Designing a nanobody against a glyoxalase-like protein

How does a binder grip a mostly helical surface where alanines and other nonpolar residues lie among charged side chains? It has to cover the hydrocarbon while leaving each charge either a partner or access to water. That is the problem at this site on a glyoxalase-like domain-containing protein from Actinomycetes. All structures and binding outcomes here are computed predictions, not measurements.

Target sequence: MTSVREFQVTVDCADPQRVARFWADVLGYTVQESGTSCVDPNGVGPRLYFQQVPEGKVVKNRVHLDVRVGTGLVGAERLDALEAECARLVAIGATRVRLLPADDDEESCIVMQDVEGNEFCLD

Starting nanobody: EVQLVESGGGLVQPGRSLTLSCAASGSISDSDYMGWYRQAPGKQRELVAAIYLTGTYYADSVKGRFTISRDNAKNSIYLQMNSLRPEDTALYYCARLKNVSTFELYWGQGTQVTVSS

Computed backbone of the complex, before any changes:
């Protein structure tokens, strides 16, 4: 059996505690004692660490933390779930960017930005 | 299992107000996502307003006219609808997120709002 290496995801940001709280809410993760990281309480997903940096975001991020919201849902039921999750996250400081409607190949998803403008999708 | 019961719909003239209520059969708290959707005839159901923790969400079409609120002691949410327009005519549904990990919604049966002269 091939071994699998552990990894974490590090996100550069201006306010690590704010961003950690946001992503912990999104993922159901637990914020760690420092307030600048969060972990899967079940120990399955990778740790997220939020690192303060002086530079701002200039262009769209090329790595996304996309959130599986509509797994097993299609059509109108899927859209209802995506819109509910989008609204929930807007209520805590995220930004709705746009809906990508379903087409012949793909179901709908919603493009969002986190509390510091990092793009991600609800899909 | 949660049941949601909407009330307060009716026939009103344009420019008037209505308050919708949604009573949940179980306890609710600020950590519960709850919202109001509406569906006009021949249209897809759309999210109108939502409340979660200390924040709210409103669709652009209703901002400034509609207000969502929650009373946890009464296990209820409300939608205050002011300056009603004919295009607000729809069946209004209360929704509650079942849990974050499944993203499933509990739905009420809806209450009809008709805005007509």
């Amino acid at each position: 059996m091939t071994s699998v290496r552990e990894f974490q995801v590090t996100v550069d940001c201006a306010d690590p505690q704010r961003v950690a709280r946001f992503w912990a809410d999104v993922l159901g993760y637990t914020v760690q004692e420092s307030g600048t990281s969060c972990v899967d309480p079940n120990g399955v997903g990778p740790r997220l660490y939020f690192q303060q940096v002086p530079e701002g975001k200039v262009v769209k991020n090329r790595v996304h933390l996309d959130v599986r919201v509509g797994t097993g849902l299609v059509g109108a039921e899927r859209l209802d779930a995506l819109e509910a999750e989008c609204a929930r996250l807007v209520a805590i400081g995220a930004t709705r960017v746009r809906l990508l409607p379903a087409d012949d190949d793909e179901e709908s998803c919603i493009v969002m930005q986190d509390v510091e403008g990092n793009e991600f999708c609800l899909d | 299992e949660v049941q949601l019961v909407e009330s307060g719909g009716g026939l009103v003239q344009p420019g008037r107000s209505l308050t919708l209520s949604c009573a949940a059969s179980g306890s609710i708290s600020d950590s519960d996502y709850m919202g109001w959707y509406r569906q006009a005839p021949g249209k897809q159901r759309e999210l109108v307003a939502a409340i979660y923790l200390t924040g709210t969400y409103y669709a652009d079409s209703v901002k400034g006219r509609f207000t969502i609120s929650r009373d946890n002691a009464k296990n209820s949410i409300y939608l205050q609808m002011n300056s009603l327009r004919p295009e607000d005519t729809a069946l209004y549904y209360c929704a509650r997120l079942k849990n974050v990990s499944t993203f499933e919604l509990y739905w009420g049966q809806g209450t009809q709002v008709t805005v007509s002269s």

Numbering runs sequentially along each chain, not by an antibody scheme. Mutations are always in the binder, whose variable loops are CDR1, CDR2 and CDR3. Each step alters the incumbent, the best design so far, and is compared with it.

Step 1. With asparagine in place of Leu53 and tryptophan in place of Val100, does the binder retain less predicted affinity?

Prediction: Yes, far less. Leu53 in CDR2 grazes target Asp25 and Ile92, and Val100 in CDR3 rests against target Arg88. The variant cannot be placed reliably, so either the added polarity or the added bulk could be responsible.

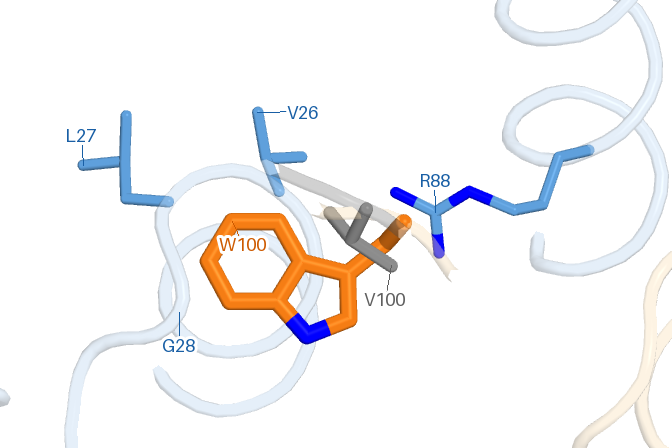
Tryptophan (orange, new) in place of Val100 (gray, old), near target Val26, Leu27, Gly28 and Arg88 (blue). The close-ups each come from a single predicted structure, whose polar contacts are dashed; the text goes by what most predictions agree on, which may be fewer bonds.

Step 2. Will phenylalanine in place of Tyr33 and glutamate in place of Tyr57 let the modelled binder engage more strongly?

Prediction: No, much less strongly, with no dependable pose. Tyr33 in CDR1 covers target Ala84, Ala87 and Arg88, while Tyr57 in CDR2 covers target Ala87 and Val90. A carboxylate probably suits that nonpolar pair poorly, though both mutations may contribute.

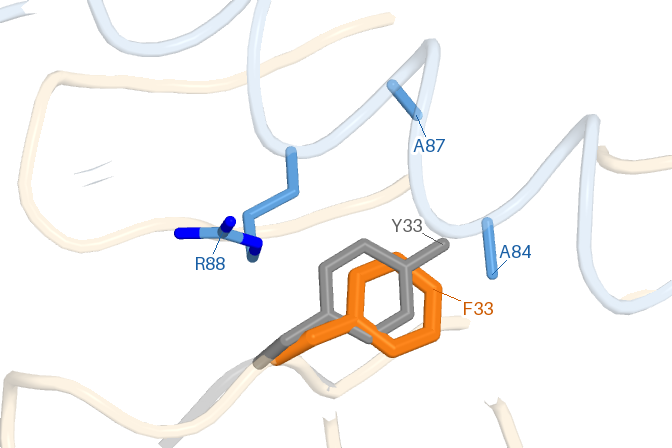
Phenylalanine in place of Tyr33, overlaid on the earlier pose, with target Ala84, Ala87 and Arg88.

Step 3. Is predicted binding lower or higher with glutamine in place of Tyr52 and tryptophan in place of Tyr57?

Prediction: Far lower. Tyr52 in CDR2 hydrogen-bonds to target Asp25 and Arg88 and lies against both, plus target Ile92. The new contacts are uncertain, but glutamine lacks the ring, and tryptophan may not fit where tyrosine does.

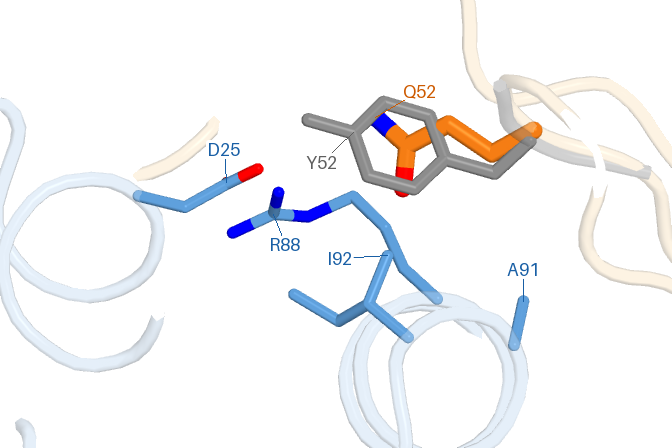
Glutamine in place of Tyr52, overlaid on the earlier pose, with target Asp25, Arg88 and Ile92.

Step 4. How does computed binding shift, if at all, with tryptophan in place of Tyr52 and threonine in place of Gly55?

Prediction: It shifts sharply downward, leaving the pose unresolved. Tryptophan is aromatic but lacks Tyr52's hydroxyl. Gly55 in CDR2 just brushes target Ala91, and a side chain there might crowd the helix or strain the loop.

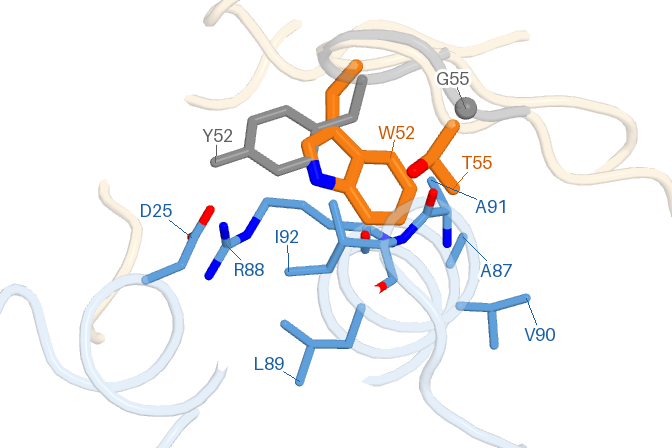
Tryptophan in place of Tyr52 and threonine in place of Gly55, overlaid on the earlier pose, with target Asp25, Arg88 and Ala91.

Step 5. With glycine in place of Thr54 and lysine in place of Glu104, does the modelled binder hold on more tightly?

Prediction: Seemingly yes, and both mutations carry forward into a new incumbent. Neither position, in CDR2 and CDR3 respectively, touches the target steadily before or after, so contacts do not explain the gain. Loop flexibility or overall charge might.

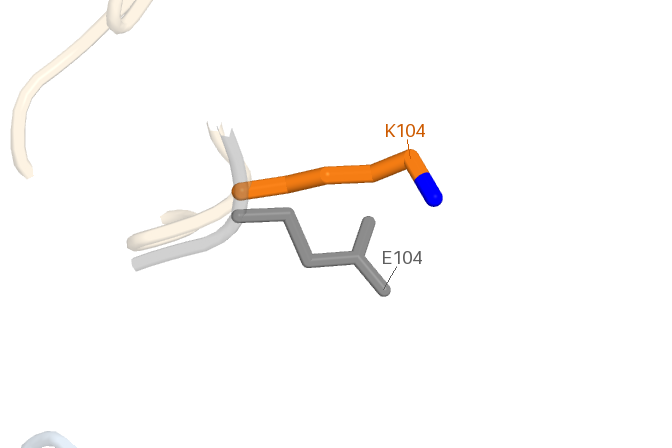
Lysine in place of Glu104, with no target residue close enough to draw.

Step 6. With lysine in place of Tyr52 and valine in place of Gly55, does the binder retain less predicted affinity?

Prediction: Yes, much less, and its position becomes uncertain. Lysine would bring a positive charge near target Arg88, where tyrosine supplies a hydrogen bond. Valine may also be too bulky beside target Ala91.

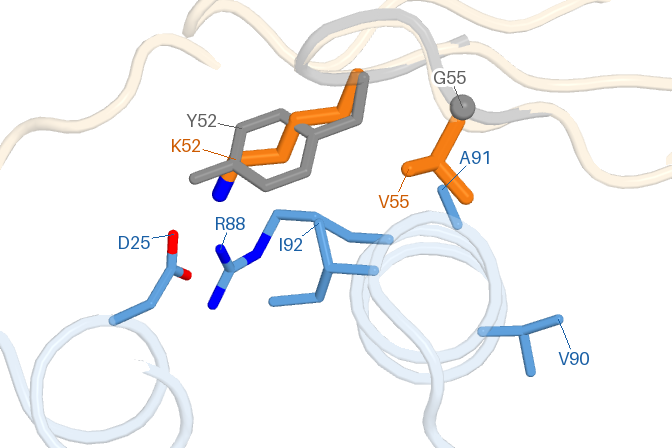
Lysine in place of Tyr52 and valine in place of Gly55, overlaid on the earlier pose, with target Asp25, Arg88 and Ala91.

Step 7. Will aspartate in place of Asn99 and glutamine in place of Val100 let the modelled binder engage more strongly?

Prediction: Yes, more strongly, and the incumbent takes both CDR3 mutations. Position 99 still has no steady contact, and glutamine leans on target Arg88 just as valine does. Binder Tyr37 loses its hydrogen bond to the backbone of target Asp80, so the contacts leave this gain unexplained.

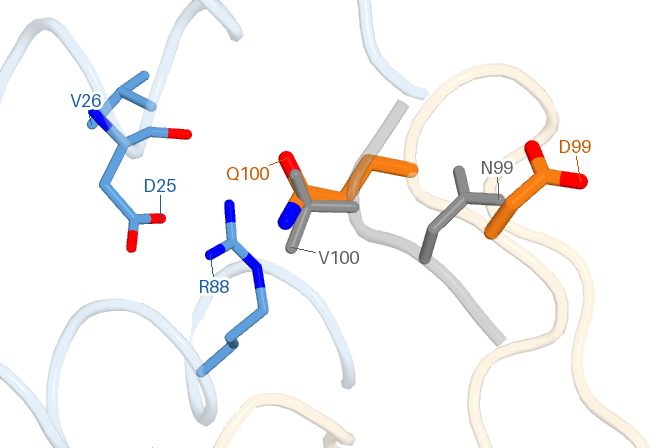
Glutamine in place of Val100 and aspartate in place of Asn99, with target Asp25, Val26 and Arg88.

Step 8. Is predicted binding lower or higher with aspartate in place of Tyr57 and valine in place of Gln100?

Prediction: Far lower, with no trustworthy pose. Earlier incumbents accommodate valine beside target Arg88, so suspicion falls mainly on aspartate, which trades the ring over target Ala87 and Val90 for a short, charged group.

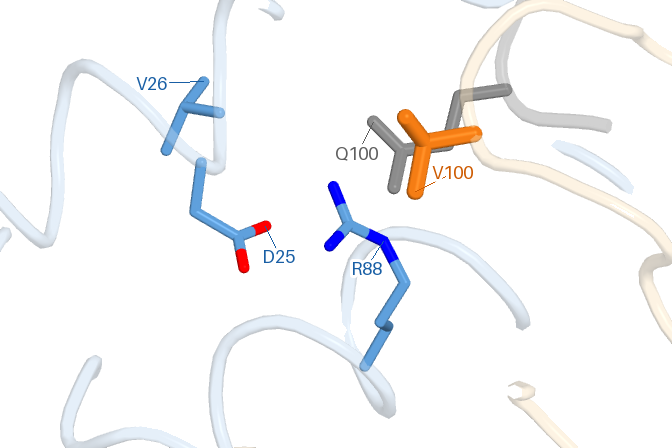
Valine in place of Gln100, overlaid on the earlier pose, with target Asp25, Val26 and Arg88.

Step 9. How does computed binding shift, if at all, with isoleucine in place of Ala50 and leucine in place of Tyr52?

Prediction: It drops steeply, and the new contacts are unclear. Leucine cannot reproduce Tyr52's hydrogen bonds to target Asp25 and Arg88. Ala50 in CDR2 only skims target Ala87, but there may be no room for isoleucine.

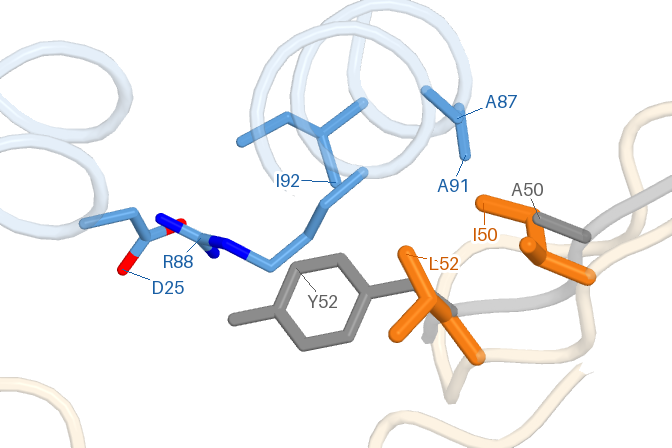
Leucine in place of Tyr52 and isoleucine in place of Ala50, with target Asp25, Ala87 and Arg88.

Step 10. With lysine in place of Tyr52 and isoleucine in place of Tyr57, does the modelled binder hold on more tightly?

Prediction: Seemingly not; its grip loosens greatly, and no clear pose emerges. Both CDR2 rings disappear, presumably along with much of their cover over target Ala87, Arg88, Val90 and Ile92.

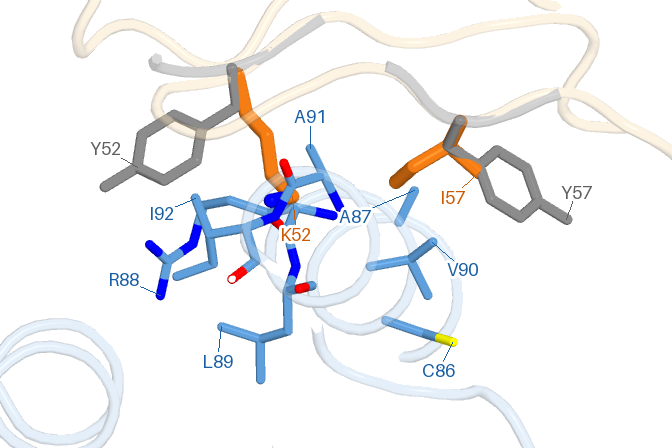
Lysine in place of Tyr52 and isoleucine in place of Tyr57, overlaid on the earlier pose, with target Ala87, Arg88, Val90 and Ile92.

Step 11. With glutamine in place of Tyr57 and phenylalanine in place of Leu105, does the binder retain less predicted affinity?

Prediction: Yes, far less, without a reliable placement. Leu105 in CDR3 fits against target Asp80 and Ala84, where a rigid ring might clash. Glutamine offers target Ala87 and Val90 less nonpolar surface than tyrosine does.

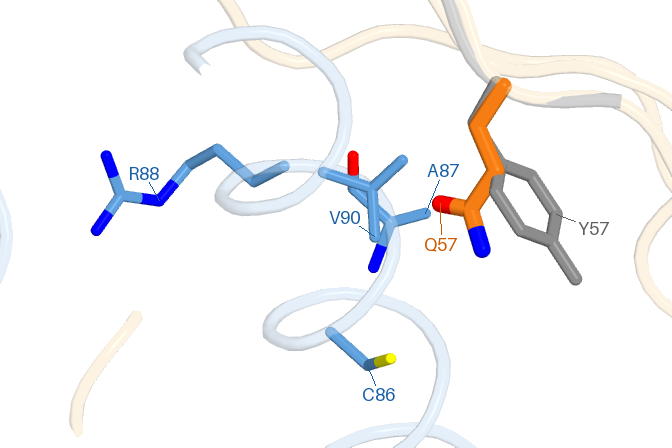
Glutamine in place of Tyr57, overlaid on the earlier pose, with target Ala87 and Val90.

Step 12. Will histidine in place of Tyr33 and isoleucine in place of Tyr57 let the modelled binder engage more strongly?

Prediction: No, much less strongly, and the arrangement is uncertain. Both tyrosines meet target Ala87. Histidine is more polar and isoleucine is branched rather than flat, so either could match this patch poorly.

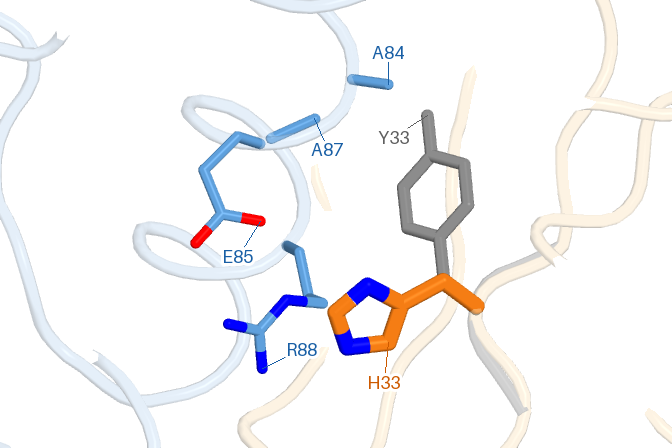
Histidine in place of Tyr33, overlaid on the earlier pose, with target Ala84, Ala87 and Arg88.

Step 13. Is predicted binding lower or higher with arginine in place of Gly55 and histidine in place of Gln100?

Prediction: Much lower, with the pose in doubt. Arginine adds a long, charged chain where glycine grazes target Ala91, which may disturb CDR2. Histidine could also sit less comfortably than glutamine against target Arg88.

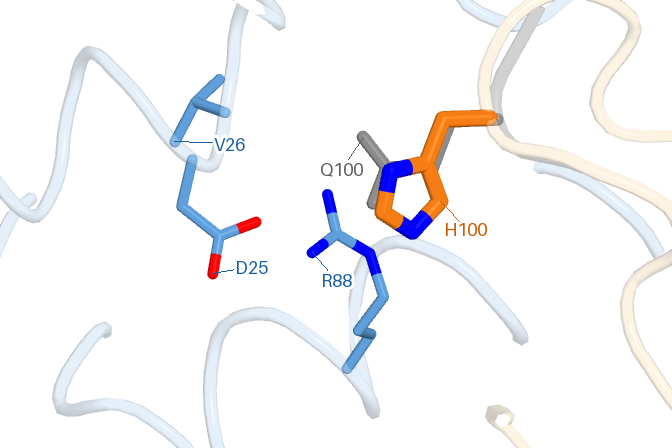
Histidine in place of Gln100, with target Asp25, Val26 and Arg88.

Step 14. How does computed binding shift, if at all, with glutamate in place of Tyr33 and phenylalanine in place of Leu105?

Prediction: It shifts far downward, with no dependable contacts to inspect. Both original residues lie against target Ala84. Glutamate could in principle pair with target Arg88, but burying its charge among alanines may cost more, and phenylalanine may add crowding.

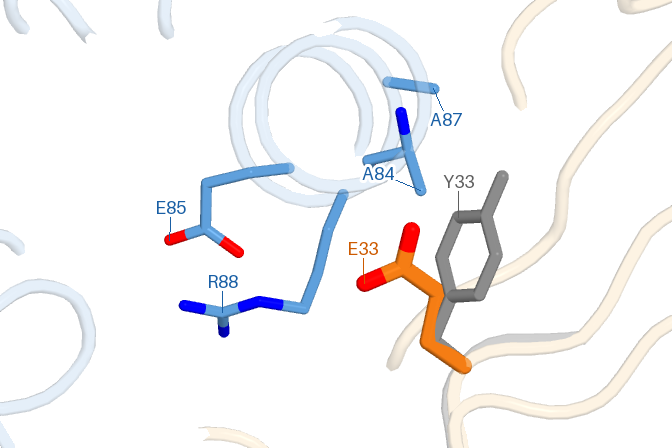
Glutamate in place of Tyr33, overlaid on the earlier pose, with target Ala84, Glu85 and Arg88.

Step 15. With methionine in place of Gly55 and histidine in place of Phe103, does the modelled binder hold on more tightly?

Prediction: Seemingly not; its grip weakens severely and its placement is unclear. Phe103 in CDR3 contacts target Val69 and Glu85, but losing that ring need not be the cause, since methionine may crowd the loop beside target Ala91.

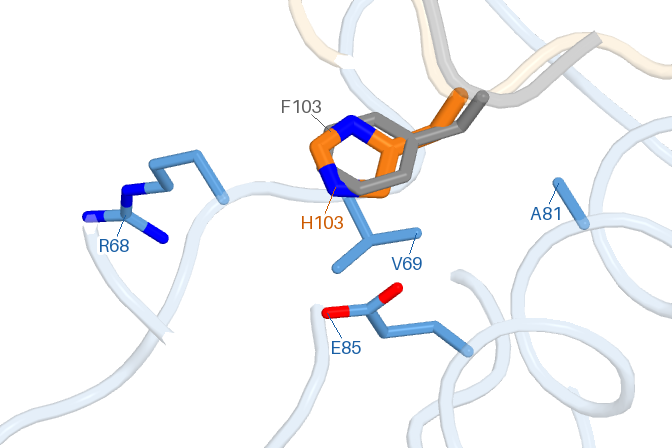
Histidine in place of Phe103, with target Val69, Ala81 and Glu85.

Step 16. With lysine in place of Tyr33 and tyrosine in place of Leu97, does the binder retain less predicted affinity?

Prediction: Yes, far less, and the pose is unresolved. Tyr33 rests on target Arg88, which Leu97 in CDR3 touches only lightly. Lysine might repel that arginine, while the larger tyrosine might obstruct it.

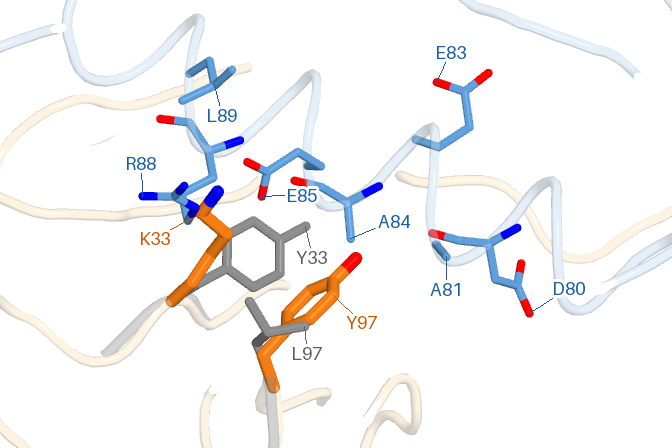
Lysine in place of Tyr33 and tyrosine in place of Leu97, overlaid on the earlier pose, with target Ala84 and Arg88.

Step 17. Will leucine in place of Tyr33 and glycine in place of Phe103 let the modelled binder engage more strongly?

Prediction: Yes, more strongly, and both mutations join the incumbent. Leucine keeps contact with target Ala84 and Arg88 but not Ala87. Glycine gives up target Val69 and Glu85 and merely brushes Leu73 and Ala81.

Elsewhere, binder Tyr37 settles against target Asp80 and regains its hydrogen bond to that backbone, and binder Leu47 meets target Glu83. Binder Leu53 and Gln100 stop packing against target Ile92 and Arg88, respectively. Smaller side chains may let the framework seat better, though neither mutation can be credited alone.

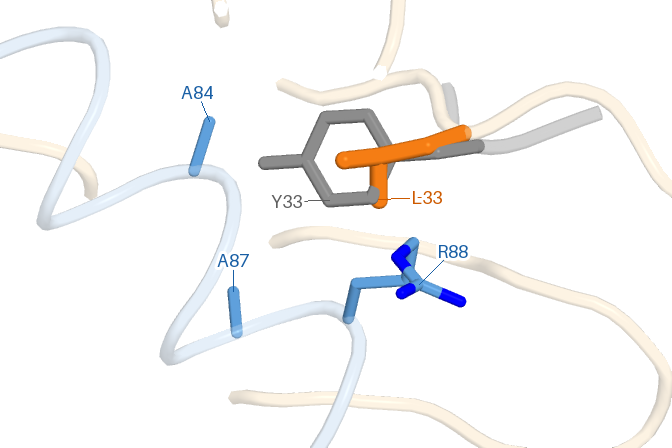
Leucine in place of Tyr33, with target Ala84, Ala87 and Arg88.

Step 18. In this incumbent, is predicted binding lower or higher with aspartate in place of Tyr57 and valine in place of Gln100?

Prediction: Far lower, as in step 8, again without a reliable pose. Gln100 now hydrogen-bonds to the backbone of target Asp25, which valine's side chain cannot do, and aspartate probably remains a poor partner for target Ala87 and Val90.

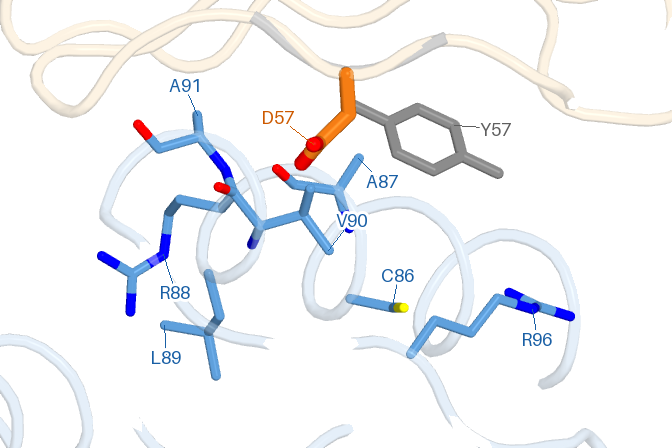
Aspartate in place of Tyr57, overlaid on the earlier pose, with target Ala87, Val90 and Arg96.

Step 19. How does computed binding shift, if at all, with glutamine in place of Tyr52 and tyrosine in place of Lys104?

Prediction: It falls sharply, and the new contacts are uncertain. Glutamine can form hydrogen bonds but probably cannot span target Asp25, Arg88 and Ile92 as tyrosine does. Lys104 now lies against target Leu73, so its replacement may also matter.

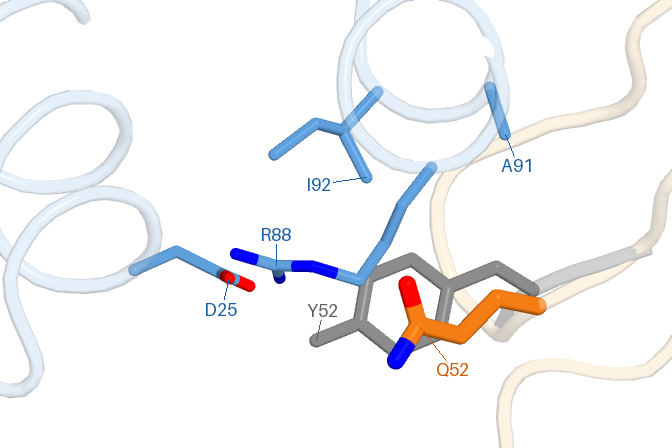
Glutamine in place of Tyr52, overlaid on the earlier pose, with target Asp25, Arg88 and Ile92.

The best design overall comes from step 17 and carries Leu33, Gly54, Asp99, Gln100, Gly103 and Lys104. It is predicted to bind far better than the start, with a confidently modelled interface.

Final sequence: EVQLVESGGGLVQPGRSLTLSCAASGSISDSDLMGWYRQAPGKQRELVAAIYLGGTYYADSVKGRFTISRDNAKNSIYLQMNSLRPEDTALYYCARLKDQSTGKLYWGQGTQVTVSS

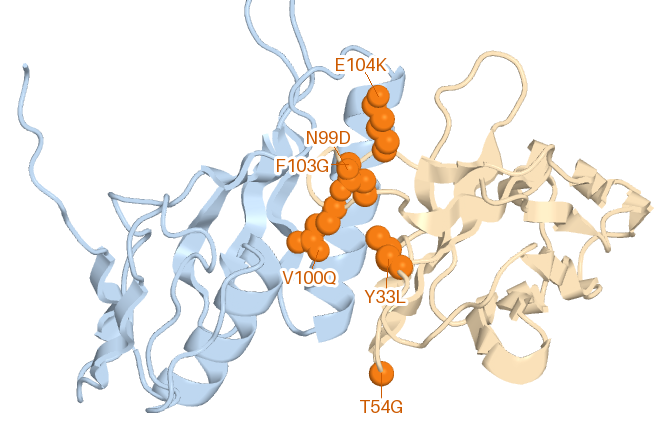
The whole final complex, target pale blue and binder pale orange, with side chains that differ from the start as orange spheres.

The predictions favor a binder that keeps two CDR2 tyrosines: Tyr52, with a ring and hydroxyl for target Asp25, Arg88 and Ile92, and Tyr57, with a flat face for target Ala87 and Val90. Every variant replacing either fares far worse, as does every one replacing binder Gly55, although each carries a second mutation.

The modelled framework carries the other side of the interface. Binder Arg45 forms a salt bridge with target Asp80, which binder Tyr37 and Trp107 also flank, while binder Gln44 and Leu47 meet target Leu79 and Glu83. In the loops, the favored combination has medium-sized nonpolar leucines at 33 and 105 over target Ala84, a hydrogen-bonding glutamine at 100, glycines at 54 and 103, and lysine at 104. The predictions argue against charge at binder positions 33, 52 and 57, any side chain at 55, and, more tentatively, added bulk at 50, 97, 100 and 105.